Scientist: The site on this HD domain-containing protein from Thermotogota features a loop tryptophan beside helices bearing greasy side chains and arginines. The target sequence is: MAYATLVKELRRLAKLNVTDERAAHIAGSEDYAYRLCAKHRLPFDPVLIGVLAHDLFRDWPVERLRSVAKRSGMDANPYLERAPILYHGIIAGLFLERWRGELRSRPEIVEAVTHHSTGYPFRSYIGKILFIADSLEETRDYPGVWELRQIADSDYEKGYIAVLEHKIAYFLEKKYLLLPETVAAWNAAVTGEVWKV

The starting binder is a nanobody, numbered sequentially along its chain: QVQLQESGGGLVQAGGSLRLSCAASGSIGEILYMGWYRQAPGKEREQVAGINSVGSTDYADSVKGRFTISRDNDTVYLQMNSLKPEDTAVYYCAAYILYIDGGFRIKEYWGQGTQVTVSS

Here is the predicted structure of the unmutated complex.
């Protein structure tokens, strides 16, 4: 297994830093991502790193997320200040990038983790699979999830678009903040082109 | 640097109780985890109980229902009830601390240990 030592350490860190419910979600995400990668003949190991890391800091209080983000050198971001829970993905991405340095040559893994909640114009299957698994793993029970799973199982690219569409529709319905990167992700998905965020 | 100071060990009869404390001091970053481990003579060190950065707890099967871990700021406690002779060991406090400066670094700290002796 590529990254065997890194994976072992990430599993330890996840246990040390998340609630039981979060651990169950991470395990469900791993299982779903494994099955998707197997079905679509995609390398799993890079996705596994993203799965284990994506929610490492998800259960931290918002004030801790803000404090760590500021101390990590991040400038104020008006979008994140209105939705500070989104710092958890950004901090996890910074963690992967800076911790031990092993992933500096794999920006697509860091990108997948950083943007796993919002979508992103991902060029790699890694971010798309992580986004799908996070949204569709077996503990999810929201209306329409079963249909989304069927689409993703059949064609992960179409599954990514369907999940992204579902998430955008939910944000519009709830009048939640819609980030520019989410719009860029949608435009990239429907045109097949890279869209600047 | 971080220092972990254990206290509360001692001699107790079987069925009795003890409360261990471990206070962390020094340059404390983000505490990811604090926990108790024990080592009996001739045996390997084993995890007894832990509490993570979000308050989630974990226990060895041999102590479930008898021991309770809790944390208040930078101090962790282990309440040990219904003690048995097989609980006799040196108990060590451990902490895993994340430092943000200069890159994300995780450091592991251990206390010096406190003796718990349970007589029959």
């Amino acid at each position: 297994m590529a990254y065997a030592t890194l994976v072992k350490e990430l599993r330890r860190l996840a246990k040390l830093n998340v609630t039981d419910e979060r651990a169950a979600h991470i395990a469900g995400s791993e299982d779903y991502a494994y099955r998707l990668c197997a079905k679509h003949r995609l390398p799993f190991d890079p996705v596994l790193i993203g799965v284990l890391a994506h929610d490492l800091f998800r259960d931290w209080p918002v004030e801790r997320l803000r404090s760590v983000a500021k101390r990590s050198g991040m400038d104020a971001n008006p979008y994140l200040e209105r939705a500070p829970i989104l710092y958890h993905g950004i901090i996890a991405g910074l963690f992967l990038e800076r911790w031990r340095g092993e992933l500096r040559s794999r920006p697509e893994i860091v990108e997948a983790v950083t943007h796993h909640s919002t979508g992103y114009p991902f060029r790699s299957y890694i971010g798309k699979i992580l986004f799908i698994a996070d949204s569709l793993e077996e503990t999810r029970d929201y209306p329409g999830v079963w249909e989304l799973r069927q689409i993703a199982d059949s064609d992960y690219e179409k599954g990514y678009i369907a999940v992204l569409e579902h998430k955008i529709a939910y944000f519009l319905e709830k009048k939640y903040l819609l980030l520019p990167e989410t719009v860029a992700a949608w435009n990239a998905a429907v045109t097949g082109e890279v869209w600047k965020v | 640097q971080v220092q972990l100071q254990e206290s509360g060990g001692g001699l107790v009869q079987a069925g009795g109780s003890l409360r261990l404390s471990c206070a962390a001091s020094g340059s404390i970053g983000e505490i990811l985890y604090m926990g108790w481990y024990r080592q009996a003579p001739g045996k390997e060190r084993e995890q007894v109980a832990g509490i993570n950065s979000v308050g989630s707890t974990d226990y060895a099967d041999s102590v479930k229902g008898r021991f309770t871990i809790s944390r208040d700021n930078d101090t962790v406690y282990l309440q040990m009830n219904s003690l048995k002779p097989e609980d006799t060991a040196v108990y060590y406090c451990a902490a895993y601390i994340l430092y943000i400066d200069g890159g994300f670094r995780i450091k592991e700290y251990w206390g010096q240990g406190t003796q718990v002796t349970v007589s029959s």

Colleague: All structures and outcomes here are computed, with each effect inferred by comparing modelled interfaces rather than measured. Mutated residues always belong to the binder, and the partners they touch belong to the target.

Scientist: The first trial puts methionine in place of Leu98 and aspartate in place of Glu108, both in CDR3. The leucine grazes the target's Phe57, Trp60 and Phe95, and the glutamate grazes Arg12. What's that likely to do to binding?

Colleague: It is predicted to enhance it, and this becomes the current lead. Met98 packs against Trp60 and Phe95, while Asp108 forms a salt bridge with Arg12. Flexible methionine may fit the aromatic rings better, though either mutation could be responsible.

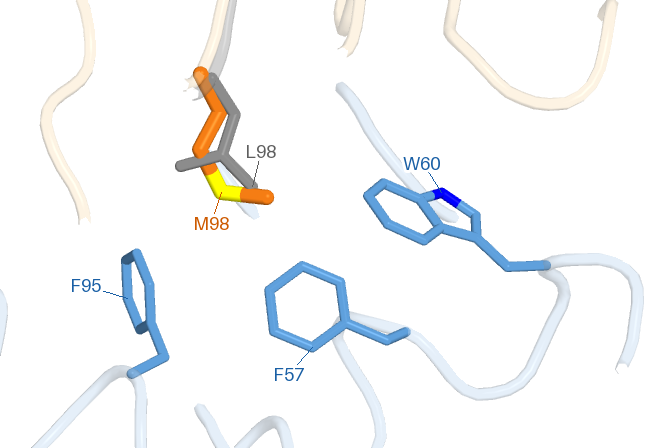
Methionine in place of Leu98 near target Phe57, Trp60 and Phe95, with the old side chain gray, the new orange and target residues blue. In every panel, a dashed line is a polar contact in that particular model; the discussion ignores those that don't recur across predictions.

Scientist: Next come phenylalanine in place of CDR1's Tyr33, which touches Leu16, leucine in place of Met98, and arginine in place of Ile100, which lies against Val68, Arg71 and Ser72. Gain or loss for binding?

Colleague: A predicted loss. Phe33 keeps its contact, but Leu98 hardly reaches Trp60, and Arg100 brings positive charge beside Arg71. Looser packing and repulsion may both contribute.

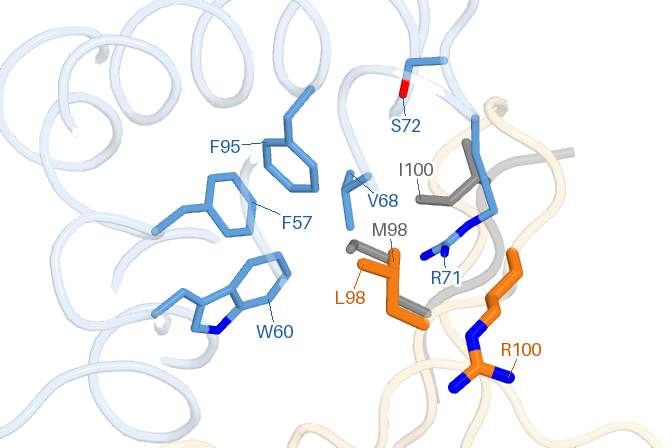
Arginine in place of Ile100 and leucine in place of Met98, with target Trp60, Arg71 and Phe95.

Scientist: Take threonine in place of Ser53, tryptophan in place of Tyr96 and glutamine in place of Gly103. The CDR2 serine hydrogen-bonds to Leu16's backbone, Asn17 and Trp60, the tyrosine touches Arg12 and Leu16, and the glycine skims Arg98. Does affinity improve?

Colleague: No, predicted affinity is steady, so the current lead stays. Thr53 keeps a backbone bond to Leu16, packs against Asn17 and Trp60, and bonds to Arg64. The binder's Trp96 retains only Arg12, and Gln103 adds little. Gains and losses may cancel.

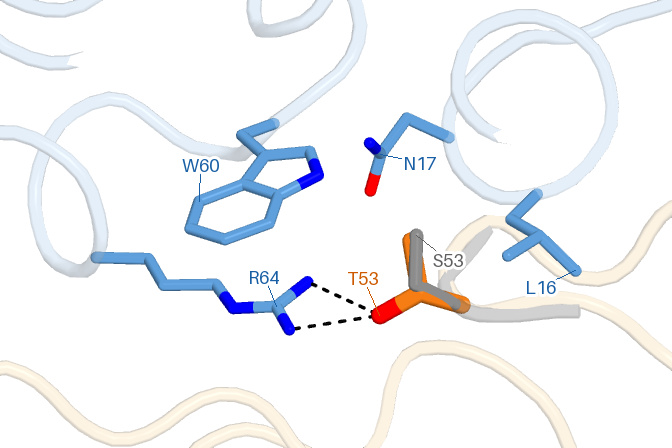
Threonine in place of Ser53, with target Leu16, Asn17, Trp60 and Arg64.

Scientist: Now isoleucine in place of Ser56, valine in place of Ile97 and serine in place of Ile100. Ser56 brushes Val18 and Thr19, Ile97 has no stable partner, and Ile100 rests on Val68, Arg71 and Ser72. Does this outperform the current lead?

Colleague: Yes, it is predicted to, and all three mutations carry forward. Ile56 packs against Thr19, Val97 makes no lasting contact, and Ser100 only skims that helix. The binder's Met98 now reaches Val68, so less bulk at 100 may let CDR3 settle closer.

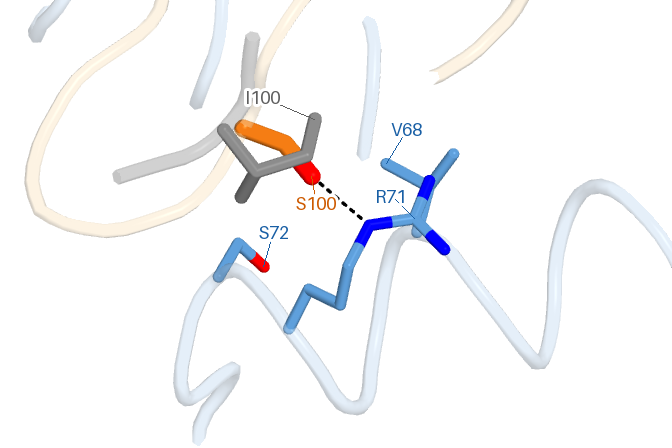
Serine in place of Ile100, with target Val68, Arg71 and Ser72.

Scientist: What's the likely effect of serine in place of Ile56, leucine in place of Met98 and valine in place of Ser100? Ile56 touches Thr19, Met98 touches Phe57, Trp60, Val68 and Phe95, and Ser100 makes only glancing contact.

Colleague: Binding is expected to diminish. Ser56 loosens from Thr19 and Leu98 loses Trp60 and Val68. Val100 meets Arg71, apparently without making up the difference.

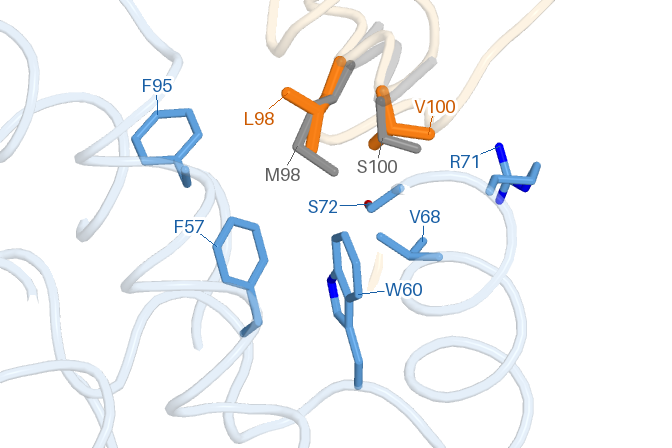
Leucine in place of Met98 and valine in place of Ser100, with target Trp60, Val68, Arg71 and Phe95.

Scientist: Consider tryptophan in place of Leu32 and leucine in place of Phe104. CDR1's Leu32 touches Leu16 and Trp60, while CDR3's Phe104 nestles among Val68, Ser72, Leu94, Phe95, Arg98 and Trp99. Gain or loss?

Colleague: A large predicted loss. Leu104 retains only Leu94 and Phe95, suggesting it underfills the pocket. Trp32 reaches Leu13, Asn17, Phe57 and Trp60, but its bulk may disturb the binder's Ser53, which loses packing with Trp60.

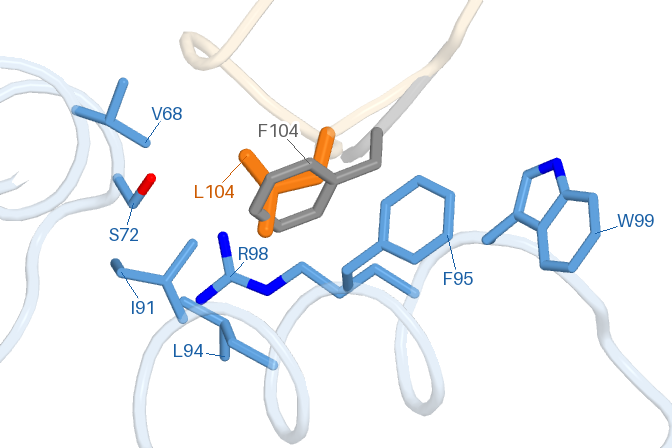
Leucine in place of Phe104, with target Val68, Leu94, Phe95, Arg98 and Trp99.

Scientist: Does affinity improve with valine in place of Leu32, on Leu16 and Trp60, and aspartate in place of Gly102, which grazes Arg71?

Colleague: No, computed affinity holds level. Val32 keeps both partners, so a smaller hydrophobic residue seems adequate, and Asp102 finds no stable contact.

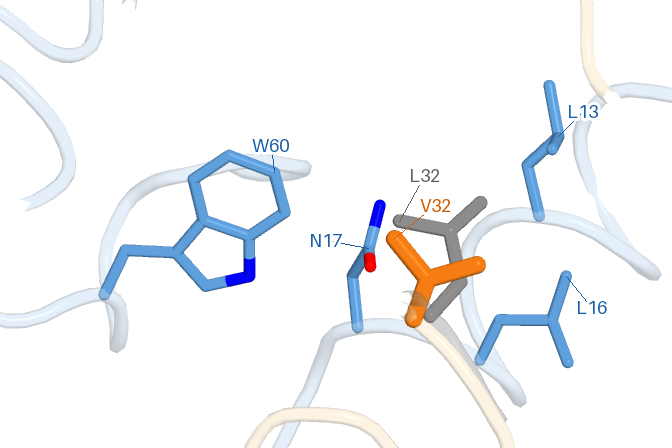
Valine in place of Leu32, with target Leu16 and Trp60.

Scientist: Does methionine in place of CDR3's Ile106, which touches Leu13, Phe95 and Trp99, outperform the current lead?

Colleague: No, they are predicted to perform alike. Met106 loses Trp99 but keeps the others, suggesting some latitude among aliphatic side chains.

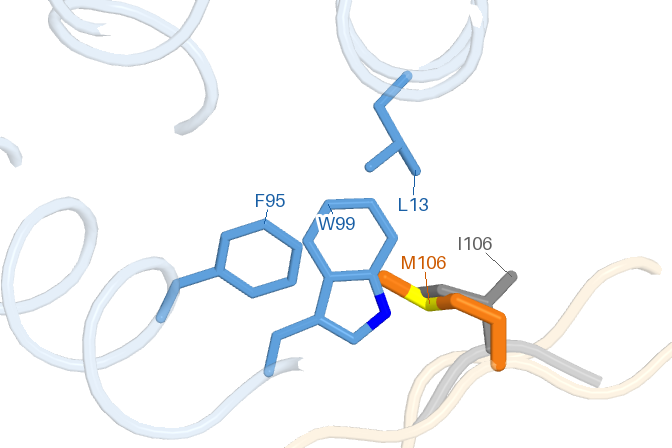
Methionine in place of Ile106, with target Leu13, Phe95 and Trp99.

Scientist: Take aspartate in place of Ser53, which bonds to Leu16, Asn17, Trp60 and Arg64, with tyrosine in place of Ile106 on that same greasy patch. What's likely to happen to binding?

Colleague: It is predicted to fall sharply. No reliable pose emerges, so contacts cannot explain it. Burying charge at 53 or crowding a ring into 106 are both possible causes.

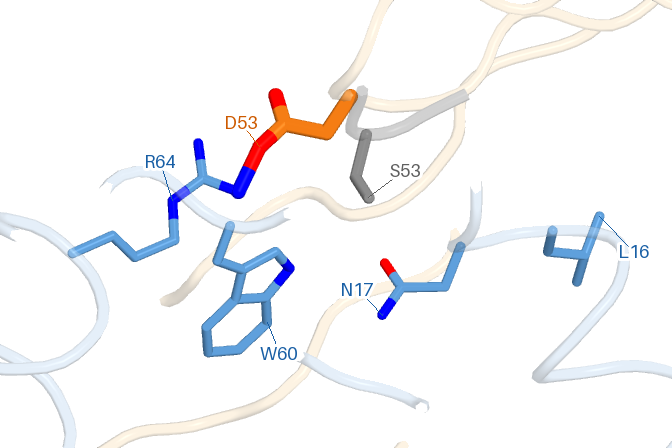
Aspartate in place of Ser53, with target Leu16, Asn17, Trp60 and Arg64.

Scientist: And leucine in place of Ile106, again beside Leu13, Phe95 and Trp99, with valine in place of Asp108, the partner of Arg12? Gain or loss?

Colleague: A wash, by prediction. Leu106 keeps Leu13 and Trp99, while Val108 loses the salt bridge. That bridge seems dispensable, perhaps because water competes for such charges.

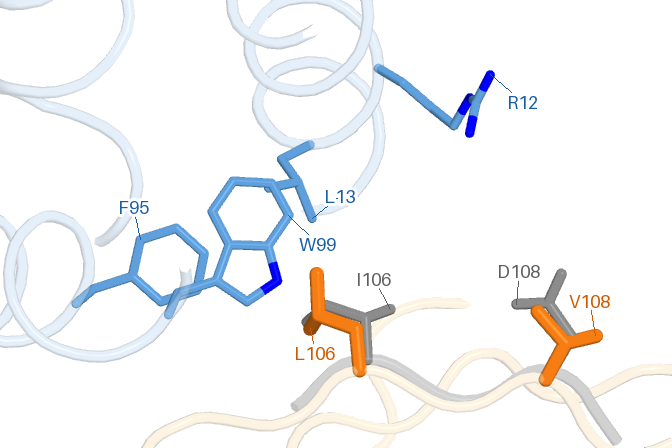
Leucine in place of Ile106 and valine in place of Asp108, with target Arg12, Leu13, Phe95 and Trp99.

Scientist: Does leucine in place of Ser100, which barely meets Val68, Arg71 and Ser72, improve affinity?

Colleague: No, predicted affinity drops steeply. Leu100 packs against Val68 and Arg71, but the binder's Met98 loses Val68, and its Glu30 and Ser53 lose packing with Trp60. Bulk here probably props the binder away from more valuable contacts.

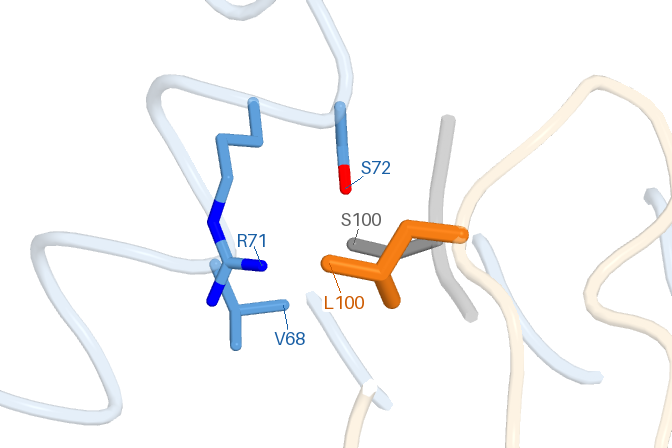
Leucine in place of Ser100, with target Val68, Arg71 and Ser72.

Scientist: Does threonine in place of CDR3's Tyr96, which rests on Arg12 and Leu16, outperform the current lead?

Colleague: Yes, in the predictions, and it becomes the current lead. Thr96 hydrogen-bonds to Arg12 and still packs against Leu16. A compact side chain with both a hydroxyl and a methyl seems to suit these charged and greasy neighbours better than a ring.

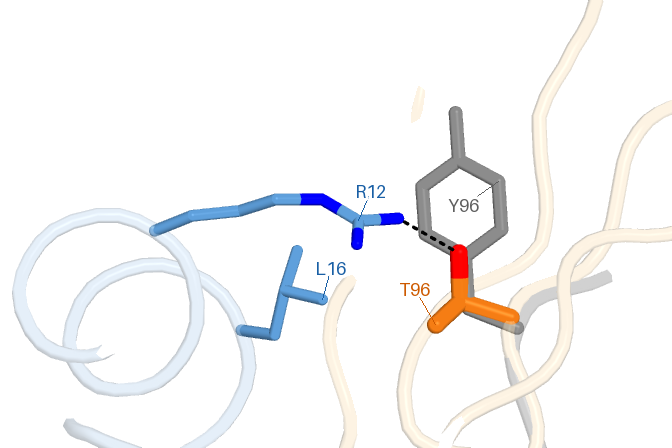
Threonine in place of Tyr96, with target Arg12 and Leu16.

Scientist: What's lysine in place of CDR2's Ile56, on Thr19, likely to do to binding?

Colleague: No change is predicted, so isoleucine stays. Lys56 trades Thr19 for a salt bridge with Asp20, apparently an even exchange.

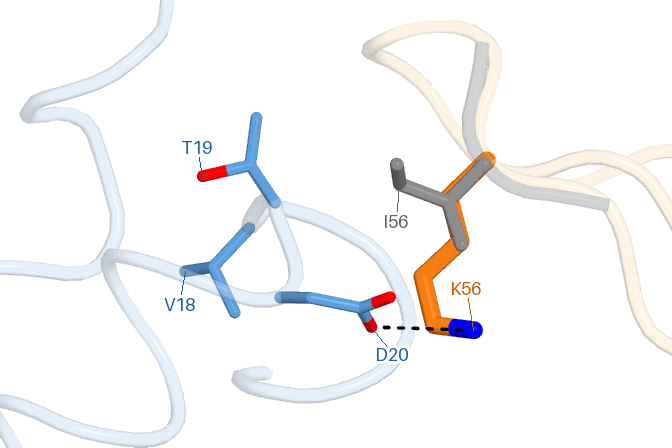
Lysine in place of Ile56, with target Val18, Thr19 and Asp20.

Scientist: In CDR1, take tyrosine in place of Glu30, valine in place of Leu32 and tryptophan in place of Tyr33. Glu30 forms salt bridges with Arg64 and Arg71 and touches Trp60 and Val68. The other two touch Leu16, and Leu32 also meets Trp60. Gain or loss?

Colleague: A heavy predicted loss. Tyr30 merely packs against Arg64, while Val32 and Trp33 touch only Leu16. Valine was tolerated earlier, so I suspect the missing negative charge, though the larger ring at 33 could contribute.

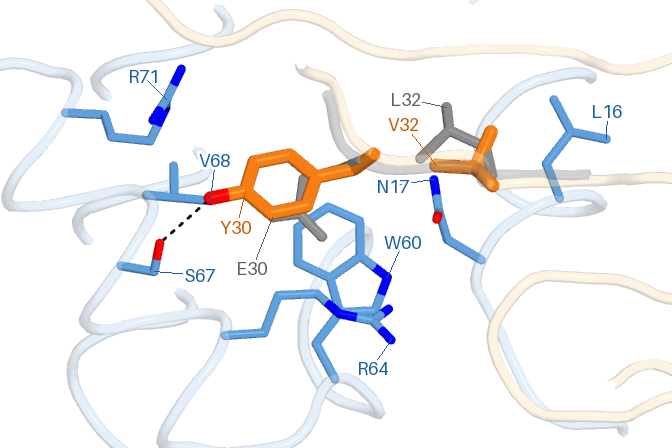
Tyrosine in place of Glu30 and valine in place of Leu32, with target Leu16, Trp60, Arg64 and Arg71.

Scientist: Now isoleucine in place of Val54, histidine in place of Asp101 and leucine in place of Phe104. Val54 touches Asn17, Val18, Thr19 and Asp59, Asp101 grazes Arg71, and Phe104 fills its pocket. Does affinity improve?

Colleague: No, modelled affinity falls a long way. Ile54 and His101 keep their predecessors' contacts, but Leu104 again holds only Leu94 and Phe95. That makes the missing ring the likeliest cause.

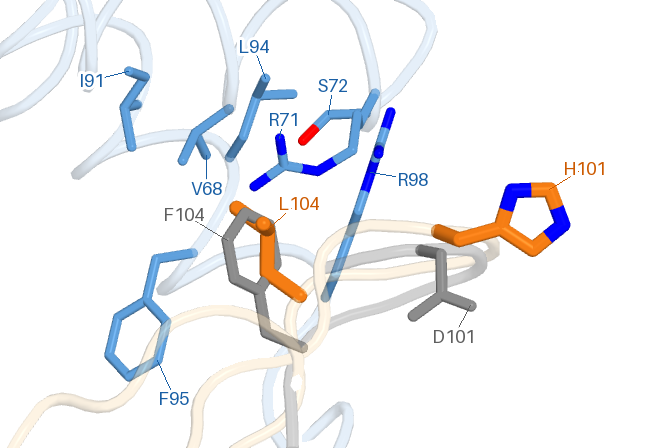
Leucine in place of Phe104 and histidine in place of Asp101, with target Arg71, Leu94, Phe95 and Arg98.

Scientist: From those same contacts, does isoleucine in place of Val54 with lysine in place of Phe104 outperform the current lead?

Colleague: No, it is predicted to underperform badly, with no dependable pose. Plausibly, a positive charge suits neither the greasy pocket nor the target's nearby Arg98.

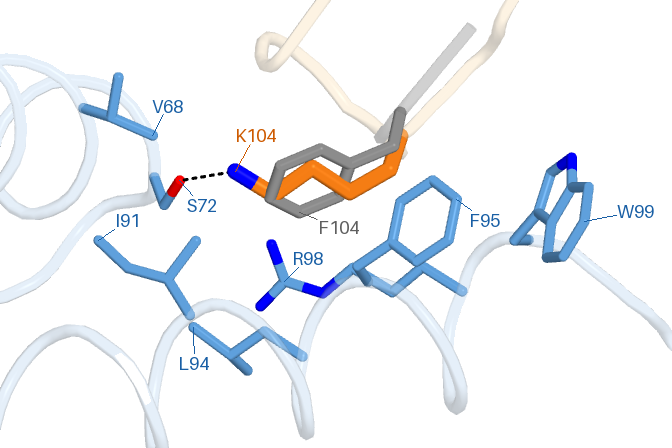
Lysine in place of Phe104, with target Leu94, Phe95, Arg98 and Trp99.

Scientist: What's the likely effect of valine in place of Ile56, arginine in place of Thr96 and glycine in place of Ser100? Ile56 touches Thr19, Thr96 bonds to Arg12, and Ser100 in the current lead bonds to Arg71.

Colleague: Binding is predicted to be much weaker. Val56 barely reaches Thr19, and Gly100 exchanges the Arg71 bond for a backbone bond with Ser72. Arg96 keeps Leu16 but may repel Arg12, which loses its bonds to both 96 and 108 on the binder.

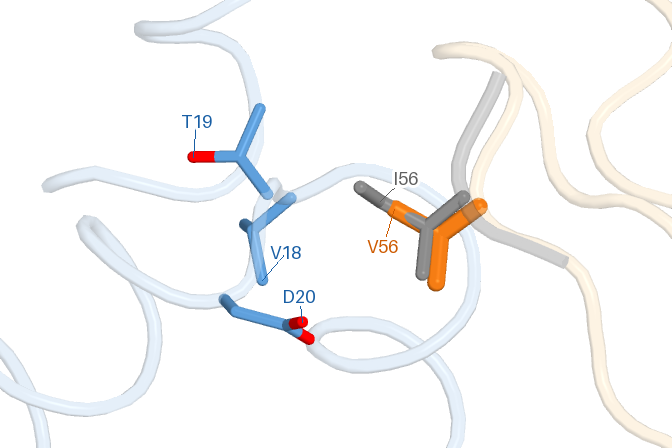
Valine in place of Ile56, with target Val18, Thr19 and Asp20.

Scientist: Take arginine in place of Leu32, phenylalanine in place of Ser53 and histidine in place of Phe104. The first two adjoin Leu16 and Trp60, and the third sits beside Phe95 and Trp99. Gain or loss?

Colleague: A large predicted loss, without a trustworthy pose to explain it. Charge at 32, bulk at 53 or polarity at 104 could each be responsible.

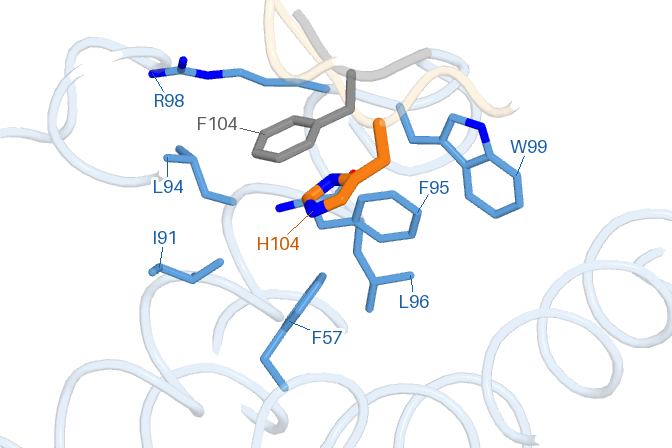
Histidine in place of Phe104, laid onto the earlier design's pose, with target Leu94, Phe95, Arg98 and Trp99.

Scientist: Which design comes out best?

Colleague: The one carrying Ile56, Thr96, Val97, Met98, Ser100 and Asp108. It has a confidently modelled interface and is predicted to bind far better than the start: QVQLQESGGGLVQAGGSLRLSCAASGSIGEILYMGWYRQAPGKEREQVAGINSVGITDYADSVKGRFTISRDNDTVYLQMNSLKPEDTAVYYCAATVMYSDGGFRIKDYWGQGTQVTVSS

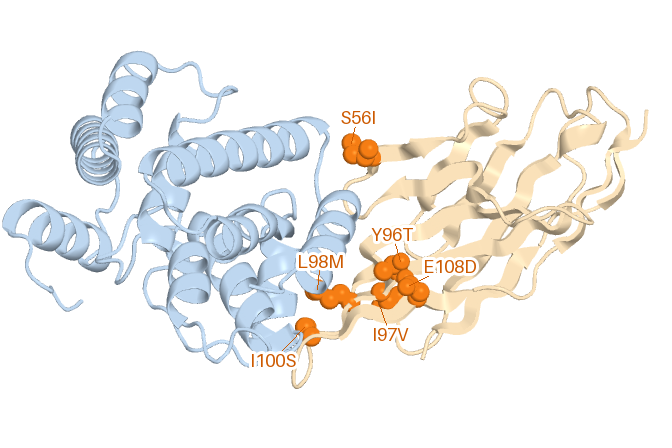
The final complex, with the target pale blue, the binder pale orange and side chains that differ from the start as orange spheres.

Scientist: So what does this target want from a binder?

Colleague: The predictions favor a hydrophobic centre: methionine at 98 against the target's Phe57, Trp60, Val68 and Phe95, phenylalanine at 104 in the pocket by Leu94 and Trp99, and aliphatic residues at 32 and 106. Around it, they favor glutamate at 30 facing Arg64 and Arg71, serine or threonine at 53 beside Leu16 and Trp60, threonine at 96 for Arg12, and serine at 100. Position 56 accepts isoleucine or lysine, and the salt bridge from 108 looks optional.

The clearest thing to avoid is bulk at 100. With less certainty, since those mutations come in groups, the predictions also disfavor replacing Phe104, removing the charge at 30, putting charge or a ring at 53, and placing positive residues beside the target's arginines.